The target was elongation factor 1-beta, a nucleotide exchange factor in protein synthesis. The site comprised strand residues 44–46 and the adjoining loop at F47 and G48, a second loop spanning D13, P14 and D15, and nearby strand residues including K9, M11 and E80.

Target sequence: MGEVAVQYKIMPDPDIEVNVDDLMNLLQNLDESLGKVHNVEKKPLAFGLMFIELHAVIEDAEGLIDKFEAEMSSIEGVGEIEVLGMGRLL

Starting antibody Fv: VH: QVQLVQSGAEVKKPGASVKVSCKASGYFFKFDFIHWVRQAPGQGLEWMGYIYVRRGSAKYNEKFRGKATMTSDTSASTAYMELSSLRSDDTAVYYCARTKLSDPSMGYWGQGTTVTVSS VL: DIVMTQSPSTLSASVGDRVTITCKASQDILYFLAWYQQKPGKAPKLLISDADTLQSGVPSRFSGSGSGTEFTLTISSLQPDDFATYFCQQYYLLPPTFGQGTKLEIK

Co-folded model of the target and the binder:
């Protein structure tokens, strides 16, 4: 059974007033059926903005990565999601 | 290739206003910030503000609040900066520059628009 | 506002020289620093972002280093095309601010 580790850079929408810590909590508590979140960190981005670095493990099955990313994008206050790295496990 | 093309040079009298345009070509504006940077003759660079084009929302350097108004027209891939109540010390070259939400470095600059304010 | 102080203000050098330009921030800006080159009548050109990341198409003789409050731009062997004014810029906090510039002149 194969899994993929994905490292994400999640930029909050700069125009939506959201507490970055609340957004991190929402991301940490995503439904594990889509993917398992292992680590969530708040980091400086630029211009006084913060981004969230998120590490997830997702089953290596067709469409699951896309569904996980769509679920993250659906959260109010999420602006842009960038994949920083991806690697197959096992 | 990404390019920013600005409107031509302007000569204005004190008290007038001017609107400078910055058009992106061959590119998508969704997560872009258009920054405005001025350079007075023989001087350094000064950030005036940006517009987040997805939302049409601007943030200003406090020094230029009330002087500059930044807007965008996403259907035309164009950002605008209007300067009001011009004074002779508003004489400068005005640049637009582009960053992305994911990449905040100013890698793309317009050619500059010279605004000259004289009596 | 974060004040960016460059040194020297003017630097005279010859083709082939190694030169170093220093930029100091009035407070910690982590690595959020860019270096620009500007020639008369032209827009600034981004050389280096995030203190040490060389931009595509920029010759490898340019390098950046530093973090926190002190940063350097180094040109390992000057070429005729390198005579220009150089600016540092912080983008850690609003407003982003530029150094005063360093004019690199032919000796």
């Amino acid at each position: 059974m194969g899994e993929v580790a994905v490292q994400y850079k999640i930029m909050p929408d700069p125009d939506i007033e959201v507490n970055v810590d609340d957004l991190m909590n929402l991301l940490q508590n995503l439904d594990e059926s889509l993917g398992k979140v292992h680590n969530v960190e708040k980091k400086p981005l630029a211009f006084g903005l913060m981004f969230i670095e998120l590490h997830a493990v997702i089953e290596d099955a067709e469409g699951l990565i896309d569904k996980f990313e769509a679920e993250m994008s659906s959260i109010e206050g999420v602006g842009e999601i960038e994949v920083l790295g991806m690697g197959r496990l096992l | 290739q990404v390019q920013l093309v600005q409107s031509g040079a302007e000569v204005k009298k004190p008290g007038a206003s001017v609107k400078v345009s910055c058009k992106a070509s061959g590119y998508f504006f969704k997560f872009d910030f258009i920054h405005w940077v001025r350079q007075a003759p023989g001087q350094g660079l000064e950030w005036m503000g940006y517009i987040y084009v997805r939302r049409g929302s601007a943030k200003y350097n406090e020094k230029f609040r009330g002087k500059a108004t930044m807007t965008s027209d996403t259907s035309a891939s164009t950002a605008y900066m209007e300067l009001s109540s011009l004074r002779s010390d508003d004489t400068a070259v005005y640049y637009c520059a582009r960053t992305k939400l994911s990449d905040p470095s100013m890698g793309y600059w317009g050619q500059g628009t010279t605004v000259t304010v004289s009596s | 506002d974060i004040v960016m102080t460059q040194s020297p203000s003017t630097l005279s050098a010859s083709v082939g020289d190694r030169v170093t330009i220093t930029c100091k921030a009035s407070q910690d800006i982590l690595y959020f620093l860019a270096w620009y080159q500007q020639k008369p009548g032209k827009a600034p050109k981004l050389l280096i972002s995030d203190a040490d990341t060389l931009q595509s198409g920029v010759p490898s003789r340019f390098s950046g280093s530093g973090s926190g409050t002190e940063f350097t731009l180094t040109i390992s062997s000057l070429q005729p095309d390198d005579f220009a004014t150089y600016f540092c810029q912080q983008y850690y906090l609003l407003p982003p601010t530029f150094g005063q510039g360093t004019k690199l002149e032919i000796k």

Binder residues carry the prefix H: (heavy chain) or L: (light chain), target residues have none, and numbering is sequential along each chain. All structures and outcomes were computed, not measured by experiment. Each candidate was built on the running best, initially the starting design, and compared with it. Substitutions were carried forward only when a candidate ranked higher.

## Candidate 1

H:S102T, in CDR-H3, ranked lower. Serine had rested against M11 and made a backbone hydrogen bond with K9, whereas threonine kept only the M11 contact. Its branched side chain may have shifted the loop against the target strand.

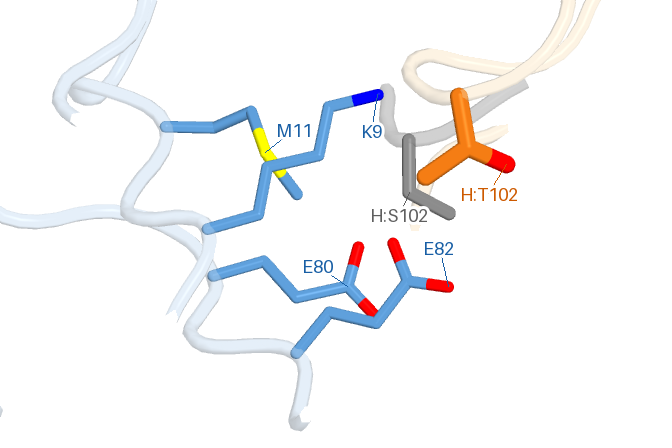
H:S102T near K9, M11, E80 and E82, with the old side chain gray, the new one orange and target residues blue. Dashes in these pictures mark polar contacts in a single prediction; the text counts only contacts that most of the models share.

## Candidate 2

With H:T99V, predicted affinity decreased. This CDR-H3 threonine had no consistent target contact, and the variant could not be placed reliably, so contacts did not explain the result.

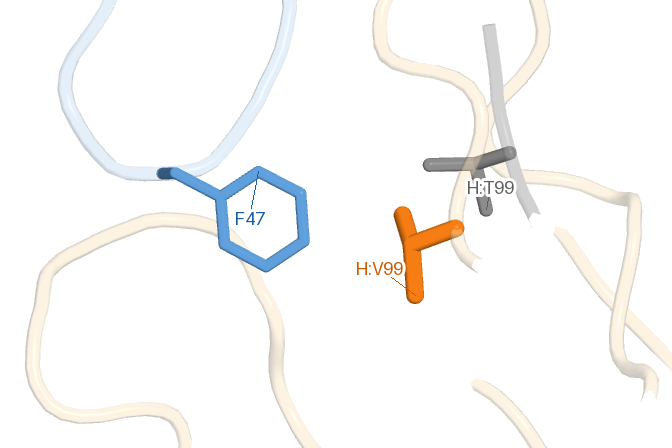
H:T99V shown with target F47.

## Candidate 3

L:L94P left the ranking essentially unchanged and was not retained. Proline lay against F47 as leucine had, and L:F32 gained contact with A46. Either nonpolar side chain appeared adequate at this CDR-L3 position.

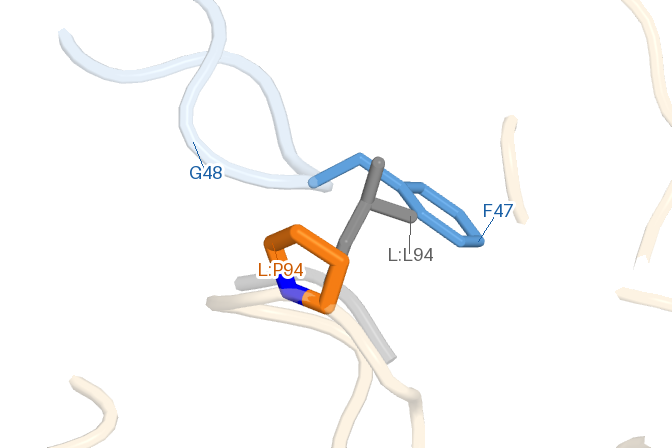
L:L94P beside target F47 and G48.

## Candidate 4

H:H35Y/H:R55S/L:F32W ranked far lower. Originally, H:H35 contacted F47, H:R55 formed a salt bridge with D13, and L:F32 covered P44 and L45. The variant had no dependable binding geometry. Crowding by larger rings and loss of a positive charge beside the acidic loop were both plausible causes, but neither was isolated.

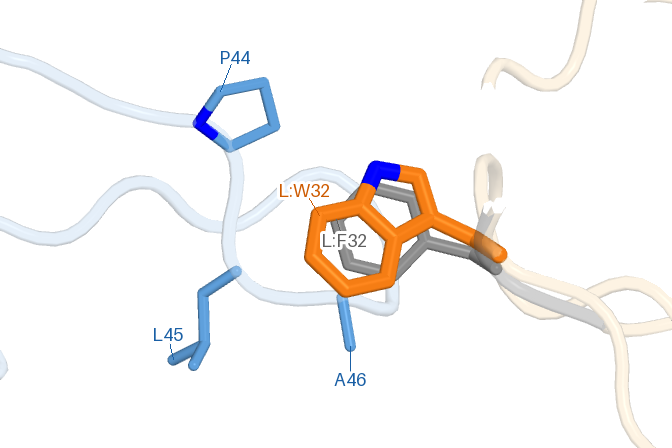
L:F32W laid onto the earlier design's pose, near target P44, L45 and A46.

## Candidate 5

Predicted affinity decreased for H:S102T/L:Y92F. H:S102 had engaged K9 and M11, and the L:Y92 backbone had hydrogen-bonded to F47 and G48, but the new contacts were uncertain. Because H:S102T had already ranked lower alone, the effect of removing the tyrosine hydroxyl remained unclear.

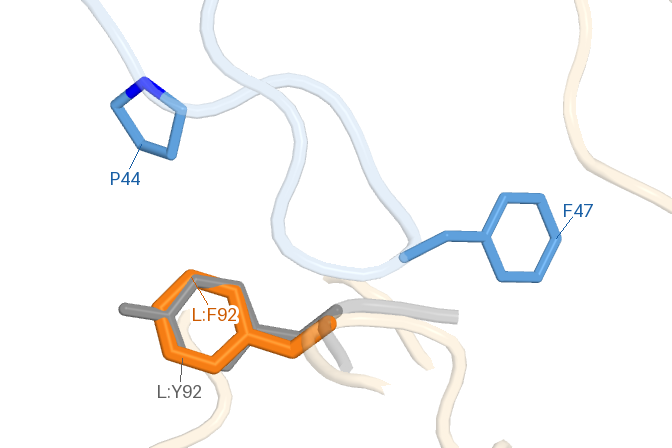
L:Y92F near target P44 and F47.

## Candidate 6

H:P104E ranked lower. The CDR-H3 proline had sat against A46 and F47, and no reliable complex emerged with glutamate. A flexible, charged side chain probably suited this nonpolar patch less well than a rigid ring.

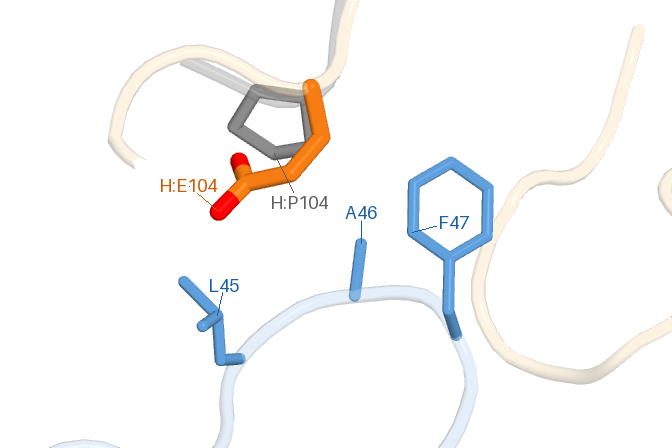
H:P104E beside target L45, A46 and F47.

## Candidate 7

L:F32K/L:L93N/L:L94V decreased predicted affinity. L:K32 still touched L45 and hydrogen-bonded to its backbone, but lacked phenylalanine's contact with P44. L:N93 remained peripheral, and L:V94 preserved contact with F47. Elsewhere, H:F31 reached P14, while H:R55 lost its salt bridge to D13. The new contacts apparently did not offset the losses.

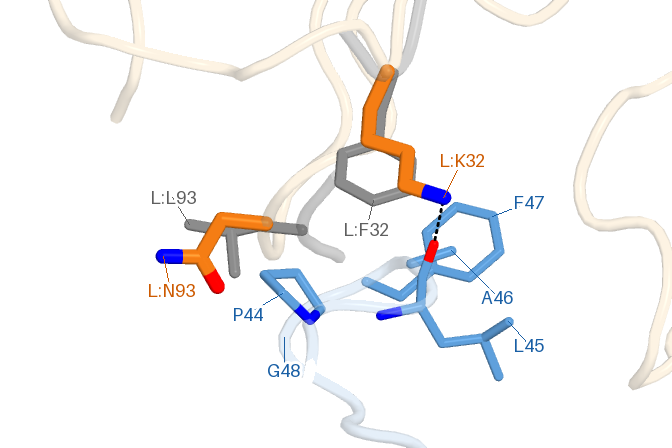
L:F32K/L:L93N along target residues P44 to G48.

## Candidate 8

L:Y92L/L:L93N ranked about level with the running best and was set aside. L:L92 kept the backbone hydrogen bonds to F47 and G48 and added contact with P44, while L:N93, like its predecessor, only grazed the target. Those main-chain bonds evidently did not require an aromatic side chain.

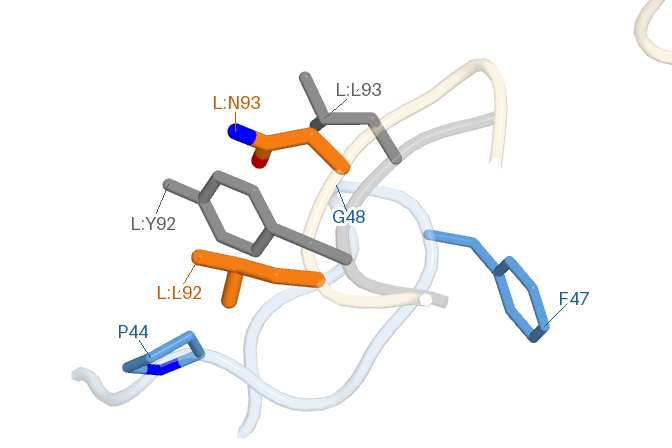
L:Y92L/L:L93N near target P44, F47 and G48.

## Candidate 9

H:F31N/L:L30F ranked lower. H:F31 had lain against G79 and E80, and L:L30 against P44. The variant's placement was too uncertain to reveal new contacts, and neither substitution could be singled out.

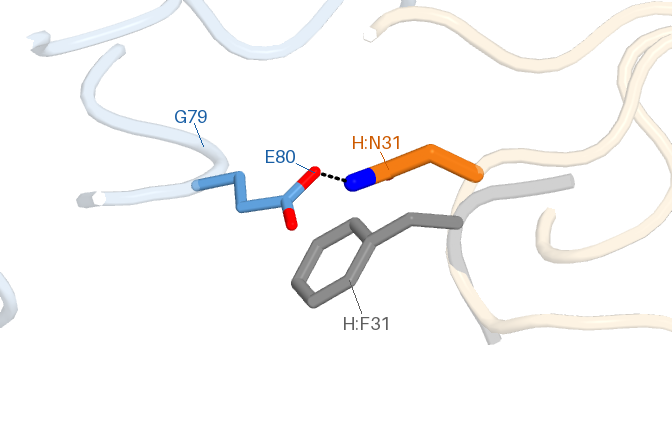
H:F31N beside target G79 and E80.

## Candidate 10

Predicted affinity was about the same with H:R54S, which was not kept. Serine gave up this CDR-H2 position's salt bridge to D13, while H:L101 gained contact with L45. The bridge seemed dispensable, perhaps because H:R55 also paired with D13.

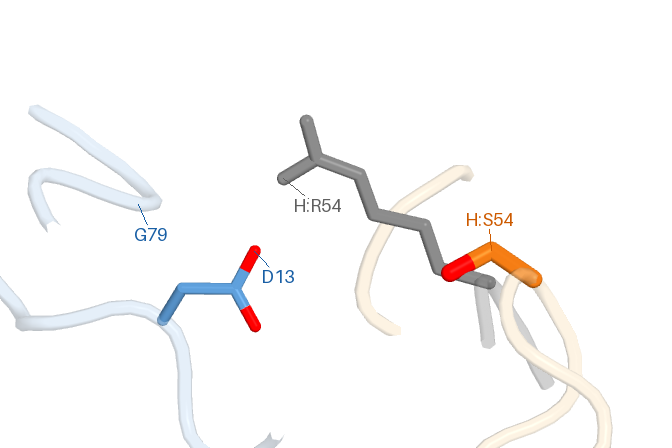
H:R54S shown with target D13 and G79.

## Candidate 11

H:R54Q/L:P96L ranked higher and became the running best. H:Q54 lost the D13 salt bridge, and L:L96 contacted F47 as proline had. H:F33 and H:Y50 now also met F47, while H:L101 gained L45 and lost P14. Since removing the arginine had been neutral in candidate 10, closer enclosure of F47 with leucine was a plausible explanation, although L:P96L was not tested alone.

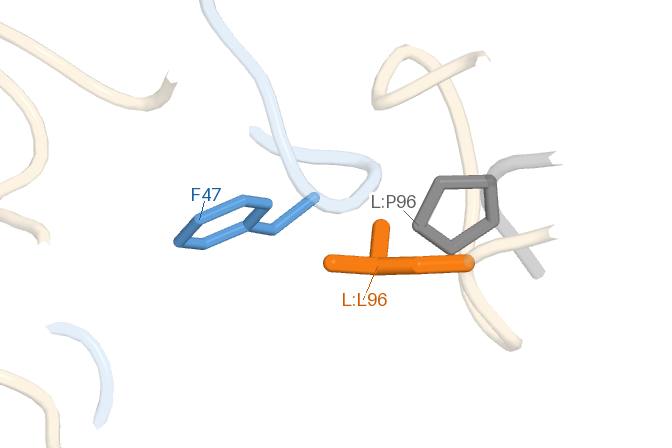
L:P96L beside target F47.

## Candidate 12

L:F32I increased predicted affinity and was carried forward. The CDR-L1 phenylalanine had pressed against P44 and L45, whereas isoleucine only brushed them, so direct contacts did not explain the gain. A smaller nonpolar side chain may have let neighbouring loops settle more favorably.

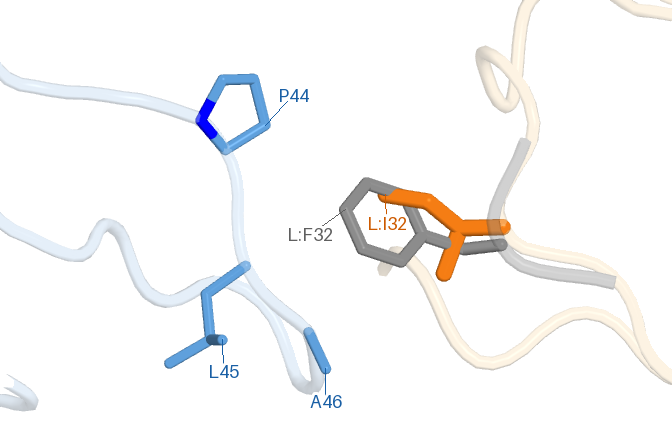
L:F32I near target P44, L45 and A46.

## Candidate 13

Predicted affinity decreased sharply with H:F33W/L:L30H/L:Y92K. H:W33 retained contact with P14 and F47, and L:H30 with P44, while L:K92 kept the backbone bonds and reached P44. Despite other gains at P14, P44 and F47, the H:K100 salt bridge to E80 disappeared, as did the contacts of H:L101 with F47 and H:F31 with G79. This suggested an unfavorable rearrangement that could not be assigned to one substitution.

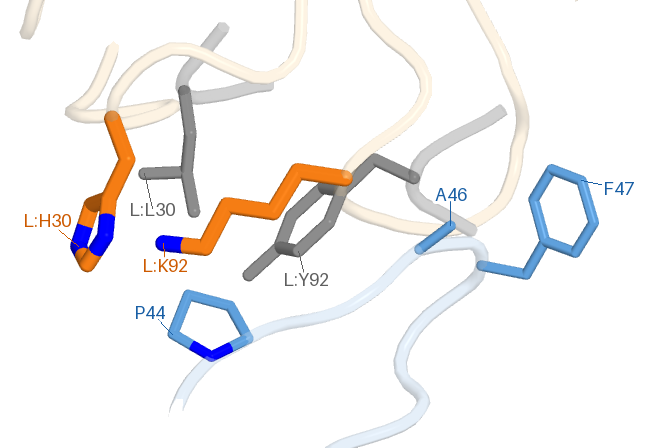
L:L30H/L:Y92K near target P44, A46 and F47.

## Candidate 14

H:Q54K ranked lower. Lysine formed a salt bridge with D13 where glutamine had made no lasting contact, but H:K100 lost its bridge to E80. The exchange may have cost more than it gained.

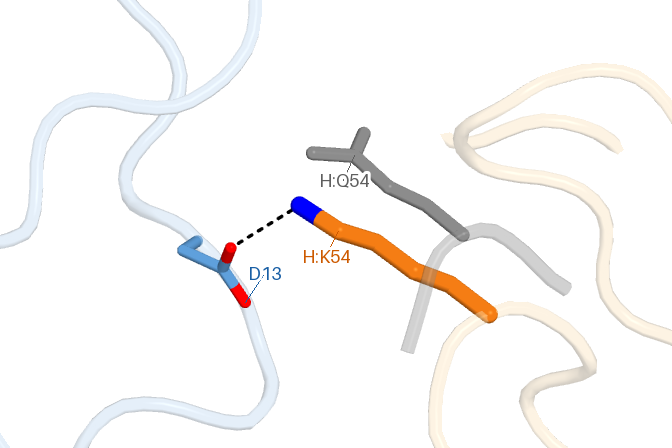
H:Q54K beside target D13.

## Candidate 15

H:F31N/H:Q54K/L:L30D ranked higher, and all three substitutions entered the running best. H:N31 replaced phenylalanine's contact with G79 and E80 with packing and a hydrogen bond at E80. H:K54, like glutamine, had no stable partner, and L:D30 largely withdrew from P44, which L:I32 and L:Y92 now contacted. E80 lost its bonds to H:K100 and H:S102.

An amide plausibly suited E80 better than a phenyl ring. However, H:F31N had ranked lower alongside L:L30F, as had H:Q54K alone, so the gain could have come from L:L30D or from the combination.

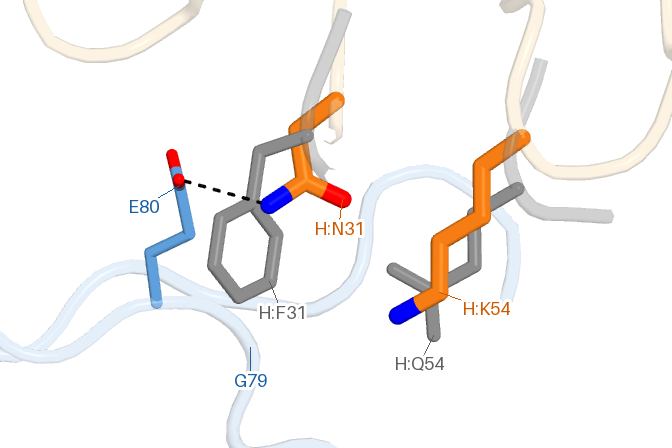
H:F31N/H:Q54K shown with target G79 and E80.

## Candidate 16

H:S102Y/L:D30M/L:L96V ranked far lower. H:Y102 extended beyond M11 to E80 and E82, L:M30 restored packing at P44, and L:V96 still touched F47. However, F47 lost H:F33 and H:L101 while gaining H:T99, and H:R55 lost its salt bridge to D15. The bulky tyrosine or the shorter valine may have disturbed the fit around F47.

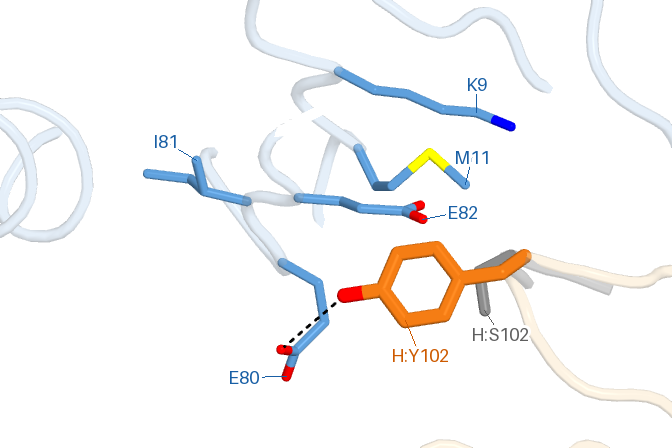
H:S102Y near target K9, M11, E80 and E82.

## The resulting design

Candidate 15 was the best overall and ranked far higher than the starting design. It carried H:F31N/H:R54K/L:L30D/L:F32I/L:P96L, and its interface was predicted with confidence.

Final sequence: VH: QVQLVQSGAEVKKPGASVKVSCKASGYFFKNDFIHWVRQAPGQGLEWMGYIYVKRGSAKYNEKFRGKATMTSDTSASTAYMELSSLRSDDTAVYYCARTKLSDPSMGYWGQGTTVTVSS VL: DIVMTQSPSTLSASVGDRVTITCKASQDIDYILAWYQQKPGKAPKLLISDADTLQSGVPSRFSGSGSGTEFTLTISSLQPDDFATYFCQQYYLLPLTFGQGTKLEIK

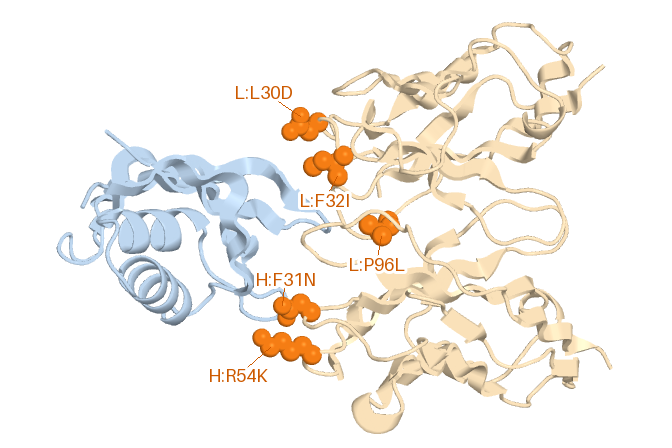
The final complex, with the target pale blue, the binder pale orange and side chains that differ from the start as orange spheres.

The predictions favored a binder that enclosed F47 with aromatic side chains (H:F33, H:H35, H:Y50, L:Y91) and aliphatic ones (H:L101, H:P104, L:L94, L:L96), while the backbones of L:Y91 and L:Y92 hydrogen-bonded to its loop. At the acidic loop, they favored a positive H:R55 for D13 and D15, a hydroxyl at H:S57 for D15, and the rings of H:F33 and H:Y52 over P14. A further salt bridge from H:54 brought no advantage. At the edges, the best design placed a hydrogen-bonding amide at H:31 against E80, a small serine at H:102 against M11, and a medium-sized aliphatic residue at L:32 against P44, with L:D30 lying mostly clear.

The predictions disfavored valine at H:99, glutamate at H:104 and the larger residues tried at H:102. Larger rings at H:33, H:35 and L:32, removal of H:R55 and valine at L:96 also warranted caution, although each was tested only in combination. Added contacts alone did not reliably increase predicted affinity, particularly when the packing around F47 was disturbed.